# Substitutions in a nanobody directed at an Alicyclobacillus glutaredoxin family protein

The target was a glutaredoxin family protein from Alicyclobacillus.

Target sequence: MAKVKVYASSTCVYCRKAKEFLKQNEVDYEEVDVMTEIGKHELEKLGFNVVPILLIDDQVIRGFNKVAIQEALHLDMTTP

Starting nanobody (VHH), numbered sequentially along the chain: EVQLVESGGGLVQAGGSLRLSCVASGITSLSGPMAWYRQPPGNERDWVATISDRRTTYADSVKGRFTVSRDNAKNTLYLQMNSLEPEDTATYYCWDFFNNIWGQGTLVTVSS

Folding the sequences together gives this model.
């Protein structure tokens, strides 16, 4: 359904929280490790020097912003 | 499969202008983050510009001369290149951050 890509590092607490949040909501995502040369290059060319960064469909979300992530994923659509 | 196809390259004199296009073939939308790169002859591929829903950014060497834009109705990414210089000679590629794909490239040659 939604395409999700997460720019993260292994030492980043909020990156771990963001990934756990996505897993808890059964959201598949691609992870980009910014400790690699390729991952660092991509992050910089998106215009950032901090992690996590989430690409959700056409949106770029800076940091673990739960409200923004929920809205971008349409998670509020699960309300019975 | 998703493919990106660049077009609009050619031979232009220094000081001239050229507009490149990048179209996704198939079902892919170009509404997510996208970039332009270029590869000068005999050199590595260099970043030129990025467009996303948050910002548009440019390499210093092209800032003020190049403008990236897109037309969601036509599923097309554009690179408007003005005040071209011989060092702008390169094969230009579009890049899709989500799908990790490159186009085949379009050659731009700027003569003095």
């Amino acid at each position: 359904m939604a395409k999700v890509k997460v720019y993260a590092s292994s030492t980043c607490v909020y990156c771990r929280k963001a990934k756990e949040f996505l897993k808890q909501n059964e959201v598949d995502y691609e992870e980009v490790d910014v400790m690699t040369e390729i991952g660092k290059h991509e992050l910089e060319k998106l215009g950032f020097n901090v992690v996590p960064i989430l690409l959700i469909d056409d949106q770029v979300i800076r940091g673990f912003n739960k409200v923004a992530i929920q809205e971008a994923l349409h998670l509020d659509m699960t309300t019975p | 499969e998703v493919q990106l196809v660049e077009s609009g390259g050619g031979l232009v004199q220094a000081g001239g202008s050229l507009r490149l296009s990048c179209v996704a073939s198939g079902i892919t939308s170009l509404s997510g983050p996208m970039a332009w790169y270029r590869q000068p002859p005999g050199n590595e591929r260099d970043w030129v510009a990025t467009i996303s829903d948050r910002r548009t950014t440019y390499a210093d060497s092209v800032k003020g001369r190049f403008t990236v834009s897109r037309d969601n109705a036509k599923n097309t990414l554009y690179l408007q290149m003005n005040s071209l210089e011989p060092e702008d000679t390169a094969t230009y590629y579009c890049w899709d951050f989500f799908n990790n794909i490159w186009g085949q490239g379009t050659l731009v040659t700027v003569s003095s």

All structures and changes in binding described here were predicted computationally, and none was measured in the laboratory.

## S52Q and F97E

The variant combining S52Q and F97E was predicted to have lower affinity than the starting design, which remained the incumbent. In the binder's CDR2, S52 had only grazed target V60. In CDR3, F97 had rested against target E42, K45 and L46, while its backbone hydrogen-bonded to target K5. The variant could not be placed on the target with confidence. A glutamate next to target E42 and L46 could bring both charge repulsion and a loss of nonpolar contact, although the larger glutamine at position 52 may also have contributed.

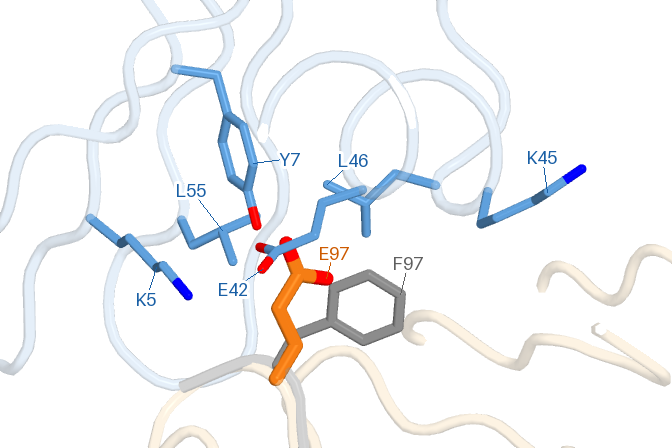
F97E in the variant overlaid on the earlier design's pose, with the old side chain gray, the new one orange, and target K5, Y7, E42, K45, L46 and L55 blue. Dashes in these pictures mark polar contacts in a single prediction; only those that persist from model to model count as bonds in the text.

## D53P and F97L

In the computational screen, D53P with F97L was predicted to weaken binding, and the pair was dropped. Binder D53, in CDR2, had touched target Q59 and hydrogen-bonded to the backbone of target V60. Proline restricts a loop and lacks aspartate's polar side chain, while leucine at position 97 offers less surface than an aromatic ring. No reliable binding arrangement emerged, and either substitution could have been responsible.

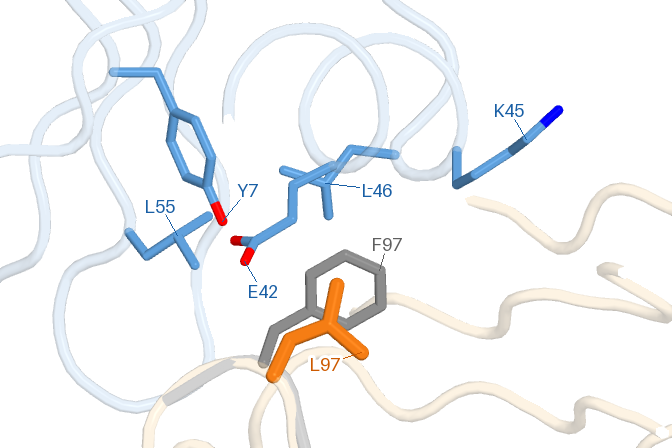
F97L in the variant overlaid on the earlier design's pose, near target Y7, E42, K45, L46 and L55.

## R54D

Between the incumbent and the R54D variant, the better predicted binder was the incumbent. Binder R54, in CDR2, had lain against target F48 and V60 and donated a hydrogen bond to the V60 backbone. With aspartate, the position of the nanobody became uncertain. A short, negative side chain probably could replace neither arginine's reach nor its ability to donate hydrogen bonds.

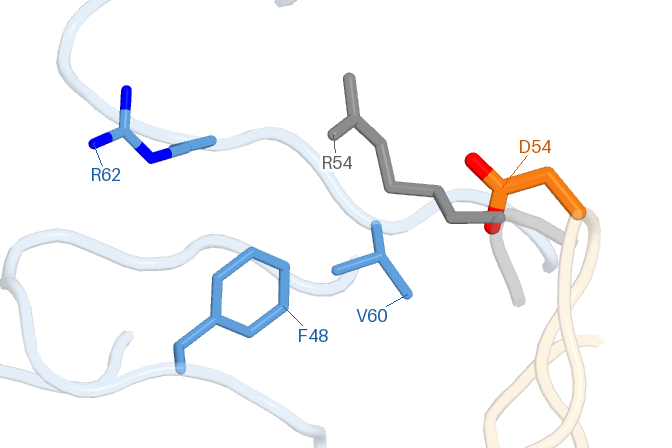
R54D in the variant overlaid on the earlier design's pose, near target F48, V60 and R62.

## S31G and N100T

The joint effect of S31G and N100T was to boost predicted binding, and this variant became the incumbent. Position 31, in the binder's CDR1, made only glancing contact with target D58 as either serine or glycine. In CDR3, N100 had hydrogen-bonded to target K5 and E30, and threonine retained the bond to K5. Elsewhere, binder R55 gained contact with target G47, and binder F98 lost contact with target D57. These shifts did not clearly explain the gain, which could not be assigned to either substitution alone.

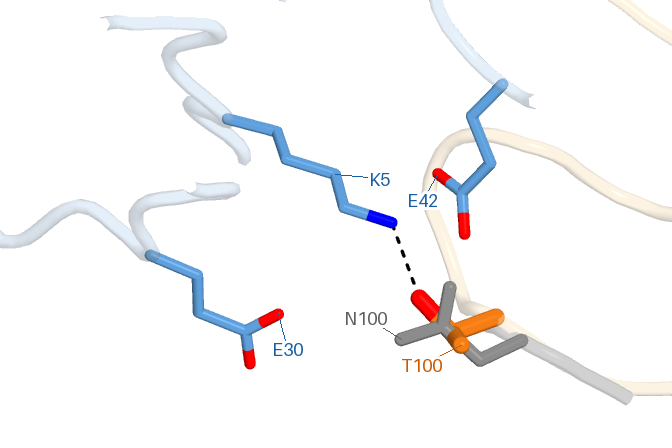
N100T shown with target K5, E30 and E42.

## W95N and F98E

Applied to the new incumbent, W95N with F98E was predicted to be highly detrimental, and neither was kept. Both sites lay in the binder's CDR3. W95 had scarcely reached target E42, but F98 had covered target K3, V4, K5 and L55. The variant had no dependable modelled placement. Glutamate may have been a poor match for the nonpolar parts of that patch despite the neighboring lysines, and removing the large tryptophan may also have disturbed the nanobody itself.

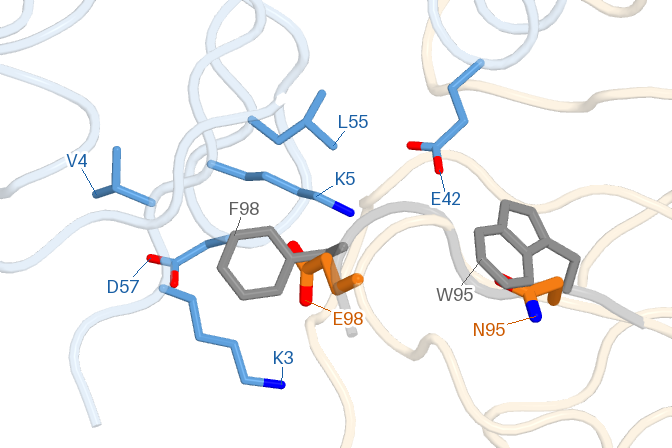
F98E and W95N in the variant overlaid on the earlier design's pose, near target K3, V4, K5, E42, L55 and D57.

## D53G and T100K

With D53G and T100K, predicted binding was severely compromised, so the incumbent stood. Binder D53 had contacted target Q59 and the V60 backbone, and binder T100 had hydrogen-bonded to target K5. The variant's interface could not be modelled reliably. Lysine at position 100 would bring a positive charge toward target K5, while glycine could loosen CDR2. Both explanations were plausible, and the paired test could not separate them.

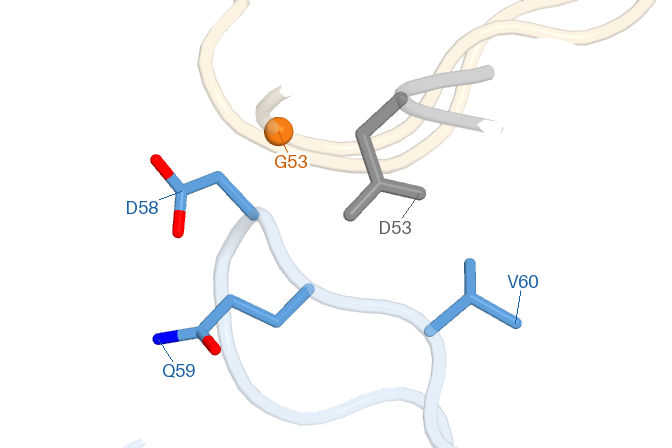
D53G shown with target D58, Q59 and V60.

## S52A

S52A was an affinity-enhancing substitution in the modelled complex, and it joined S31G and N100T in the incumbent. The binder's serine had brushed target V60, whereas alanine brushed target L46. The larger changes occurred elsewhere. Binder F98 gained contact with target I56 and D57, and binder T100 formed a hydrogen bond to target E30. Meanwhile, binder D53 lost its contact with target Q59 and its bond to the V60 backbone, and binder R54 left target F48.

A small nonpolar group may have suited the space near target L46 and V60, letting the nanobody settle in a way that favored CDR3. That reading was consistent with the earlier result for the larger, polar glutamine, although S52Q was never tested alone.

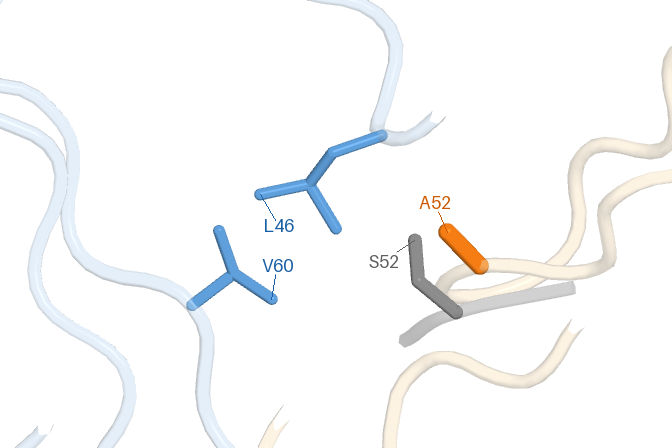
S52A shown with target L46 and V60.

## G32K

The screen predicted that G32K would weaken binding greatly, and it was discarded. Binder G32, in CDR1, had sat at the edge of target D58. A lysine might have been expected to pair with that acid, yet the variant found no convincing position on the target. The loop may have needed glycine's small size or backbone freedom more than it needed a complementary charge.

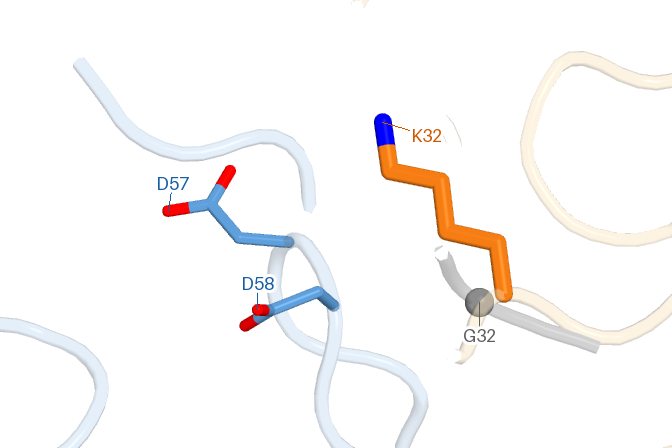
G32K shown with target D57 and D58.

## F97L

Compared with the F97L variant, the incumbent was by far the better predicted binder. Binder F97 had spanned E42, K45 and L46 of a target helix while its backbone bonded to target K5 on a strand. With leucine, the arrangement of the complex was no longer well defined. Because this substitution was now made alone, it showed that hydrophobicity was not sufficient here. The breadth and flatness of the ring probably mattered.

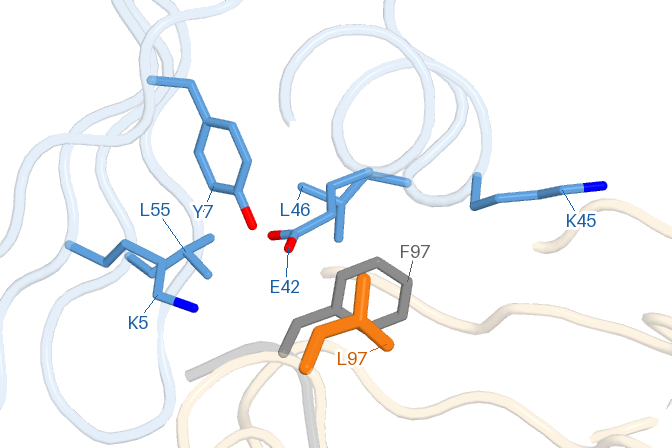
F97L shown with target K5, Y7, E42, K45, L46 and L55.

## P33L

P33L sharply reduced predicted binding and was not retained. Binder P33, in CDR1, had nestled against a hydrophobic cluster formed by target L46, L55 and V60. Leucine is chemically compatible with such a surface, but the variant could not be confidently positioned. Proline's compact ring may have fitted a space too shallow for leucine, or its rigidity may have held the loop in shape.

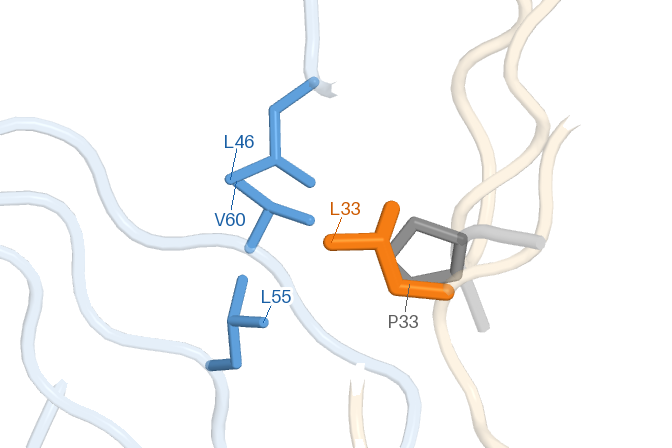
P33L shown with target L46, L55 and V60.

## F97I and F98V

Together, F97I and F98V were predicted to be detrimental to binding, leaving the incumbent unchanged. Binder I97 preserved the backbone hydrogen bond to target K5 but lost the ring's contacts with target E42, K45 and L46. Binder V98 still touched target K3 and L55 but no longer reached I56 or D57.

The rest of the interface shifted too. Binder P33 moved off target L46 and V60, and framework residue Y37 lost its hydrogen bond to target H41. New contacts from binder T50, D53 and T57, to target L46, V60 and the K45 backbone respectively, apparently did not compensate. The shorter, branched side chains seemed to underfill the site, though their individual effects were unresolved.

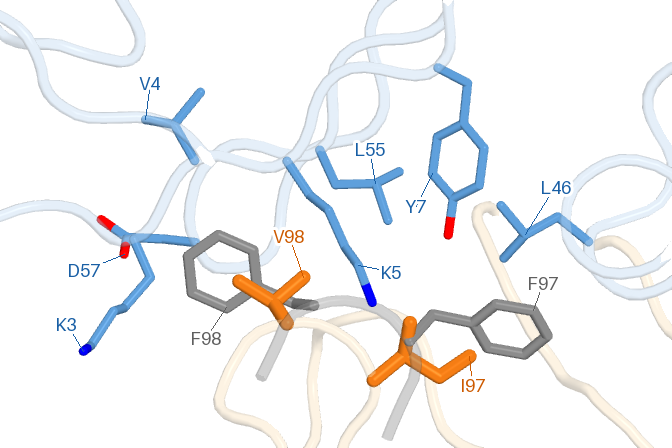
F98V and F97I shown with target K3, V4, K5, Y7, L46, L55 and D57.

## F98L

When F98L was made, predicted binding improved, and the substitution was carried into the incumbent. The binder's phenylalanine had contacted target K3, L55, I56 and D57. Leucine kept K3, L55 and D57 and exchanged I56 for V4. So modest a change in contacts did not fully explain the gain, but a flexible aliphatic side chain may have fitted this patch more closely than a rigid ring. Thus the same replacement had opposite predicted effects at adjacent positions 97 and 98.

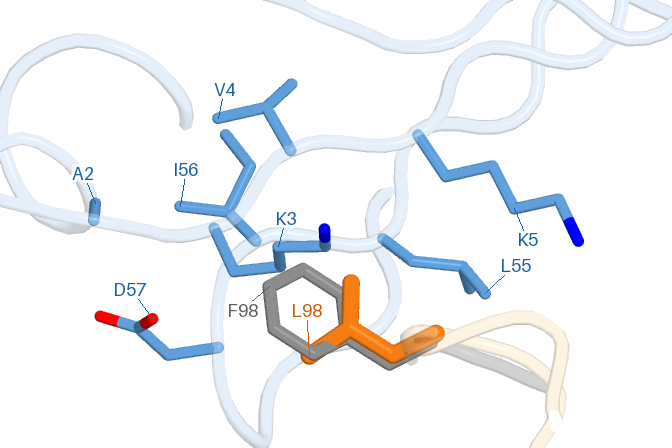
F98L shown with target A2, K3, V4, K5, L55, I56 and D57.

## L98W

L98W was predicted to be a strongly affinity-reducing substitution, so leucine stayed. Binder L98 had fitted against target K3, V4, L55 and D57, whereas tryptophan left the complex without a trustworthy arrangement. Taken with the advantage of leucine over phenylalanine, this suggested that the site had limited room for bulky rings.

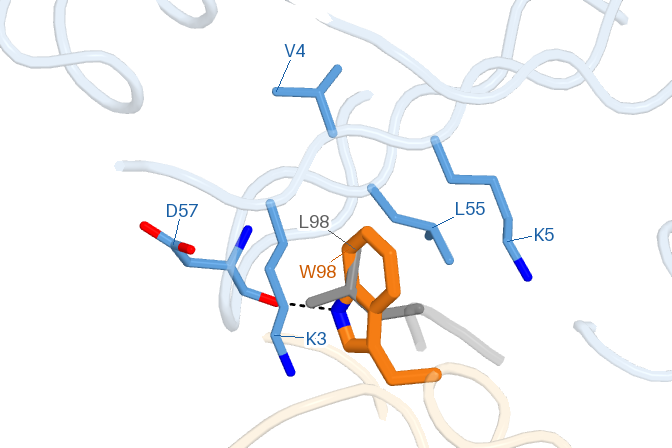
L98W shown with target K3, V4, K5, L55 and D57.

## T50V

In the screen, T50V was predicted to weaken binding, and threonine was retained. Binder T50, in CDR2, had hydrogen-bonded to the backbone of target K45. Valine touched K45 but could not form that bond, and a backbone hydrogen bond from binder G32 to target D58 also disappeared. Since threonine and valine are nearly the same shape, the comparison pointed to the hydroxyl as the useful feature.

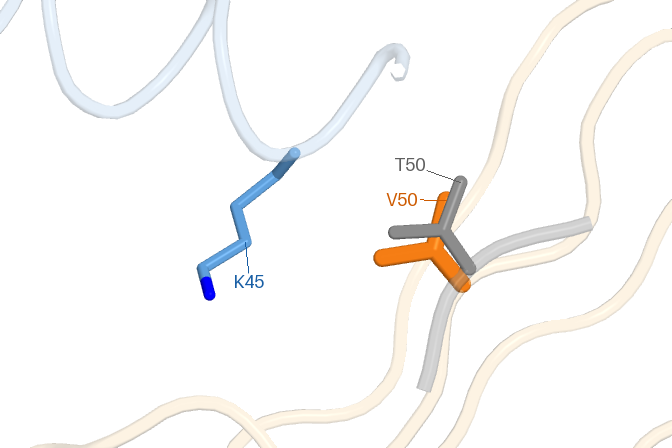
T50V shown with target K45.

## D53H

Between the incumbent and the D53H variant, neither was clearly the better predicted binder, and the incumbent was kept. Binder D53 had rested against target V60, while histidine made no consistent contact with the target. Aspartate's contact therefore appeared dispensable at this stage. The earlier losses involving proline and glycine here may have reflected their backbone effects or the substitutions that accompanied them.

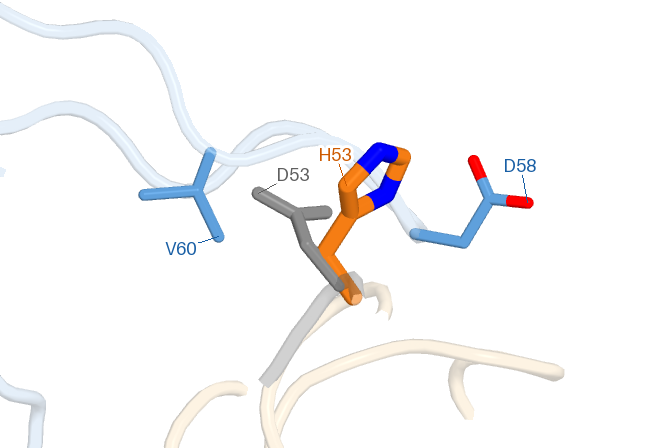
D53H shown with target D58 and V60.

## L98R

L98R reduced predicted binding and was not adopted. The binder's arginine preserved contact with target K3, L55 and D57, and added a hydrogen bond to the D57 backbone and a salt bridge to target D58. However, it lost leucine's contact with target V4. The new polar interactions may not have repaid the cost of shedding water and placing a positive charge near target K3 and K5.

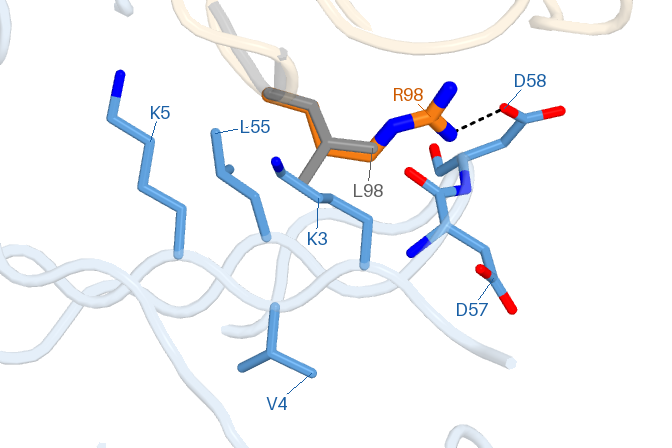
L98R shown with target K3, V4, K5, L55, D57 and D58.

## The final design

The best design carried S31G, S52A, F98L and N100T. Its predicted binding was far better than that of the starting nanobody, and its interface was modelled with confidence.

Final sequence: EVQLVESGGGLVQAGGSLRLSCVASGITSLGGPMAWYRQPPGNERDWVATIADRRTTYADSVKGRFTVSRDNAKNTLYLQMNSLEPEDTATYYCWDFLNTIWGQGTLVTVSS

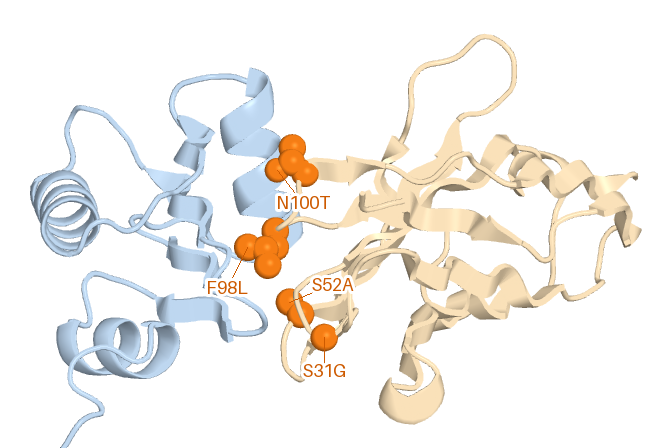
The whole final complex, with the target pale blue, the binder pale orange, and side chains that differ from the start as orange spheres.

## What the target favored in a binder

The predictions favored closely fitted nonpolar side chains at three binder positions. Position 97 was best served by phenylalanine, lying against target E42, K45 and L46 with its backbone bonded to K5. Position 98 preferred a medium-sized aliphatic residue, leucine, against target K3, V4, L55 and D57. Position 33 favored compact proline against target L46, L55 and V60. Nearby, small residues did well, with glycine at 32 and alanine at 52.

Hydrogen bonds surrounded this core. The predictions supported a hydroxyl at binder position 50 for the target K45 backbone, and binder T100 bonded to target K5 and E30. In the final model, binder S29 and the G32 backbone also bonded to target D58, binder Y37 to target H41, and binder R55 to the target L46 backbone, while binder W47 rested on target K45. Positions 29, 37, 47 and 55 were never varied. Position 53 tolerated histidine.

The predictions argued against replacing the ring at 97 with an aliphatic residue, enlarging 32 or 33, placing tryptophan or a charge at 98, and putting aspartate in place of R54. Across these variants, a good fit to the target's hydrophobic surface appeared to matter more than an opportunity to pair charges.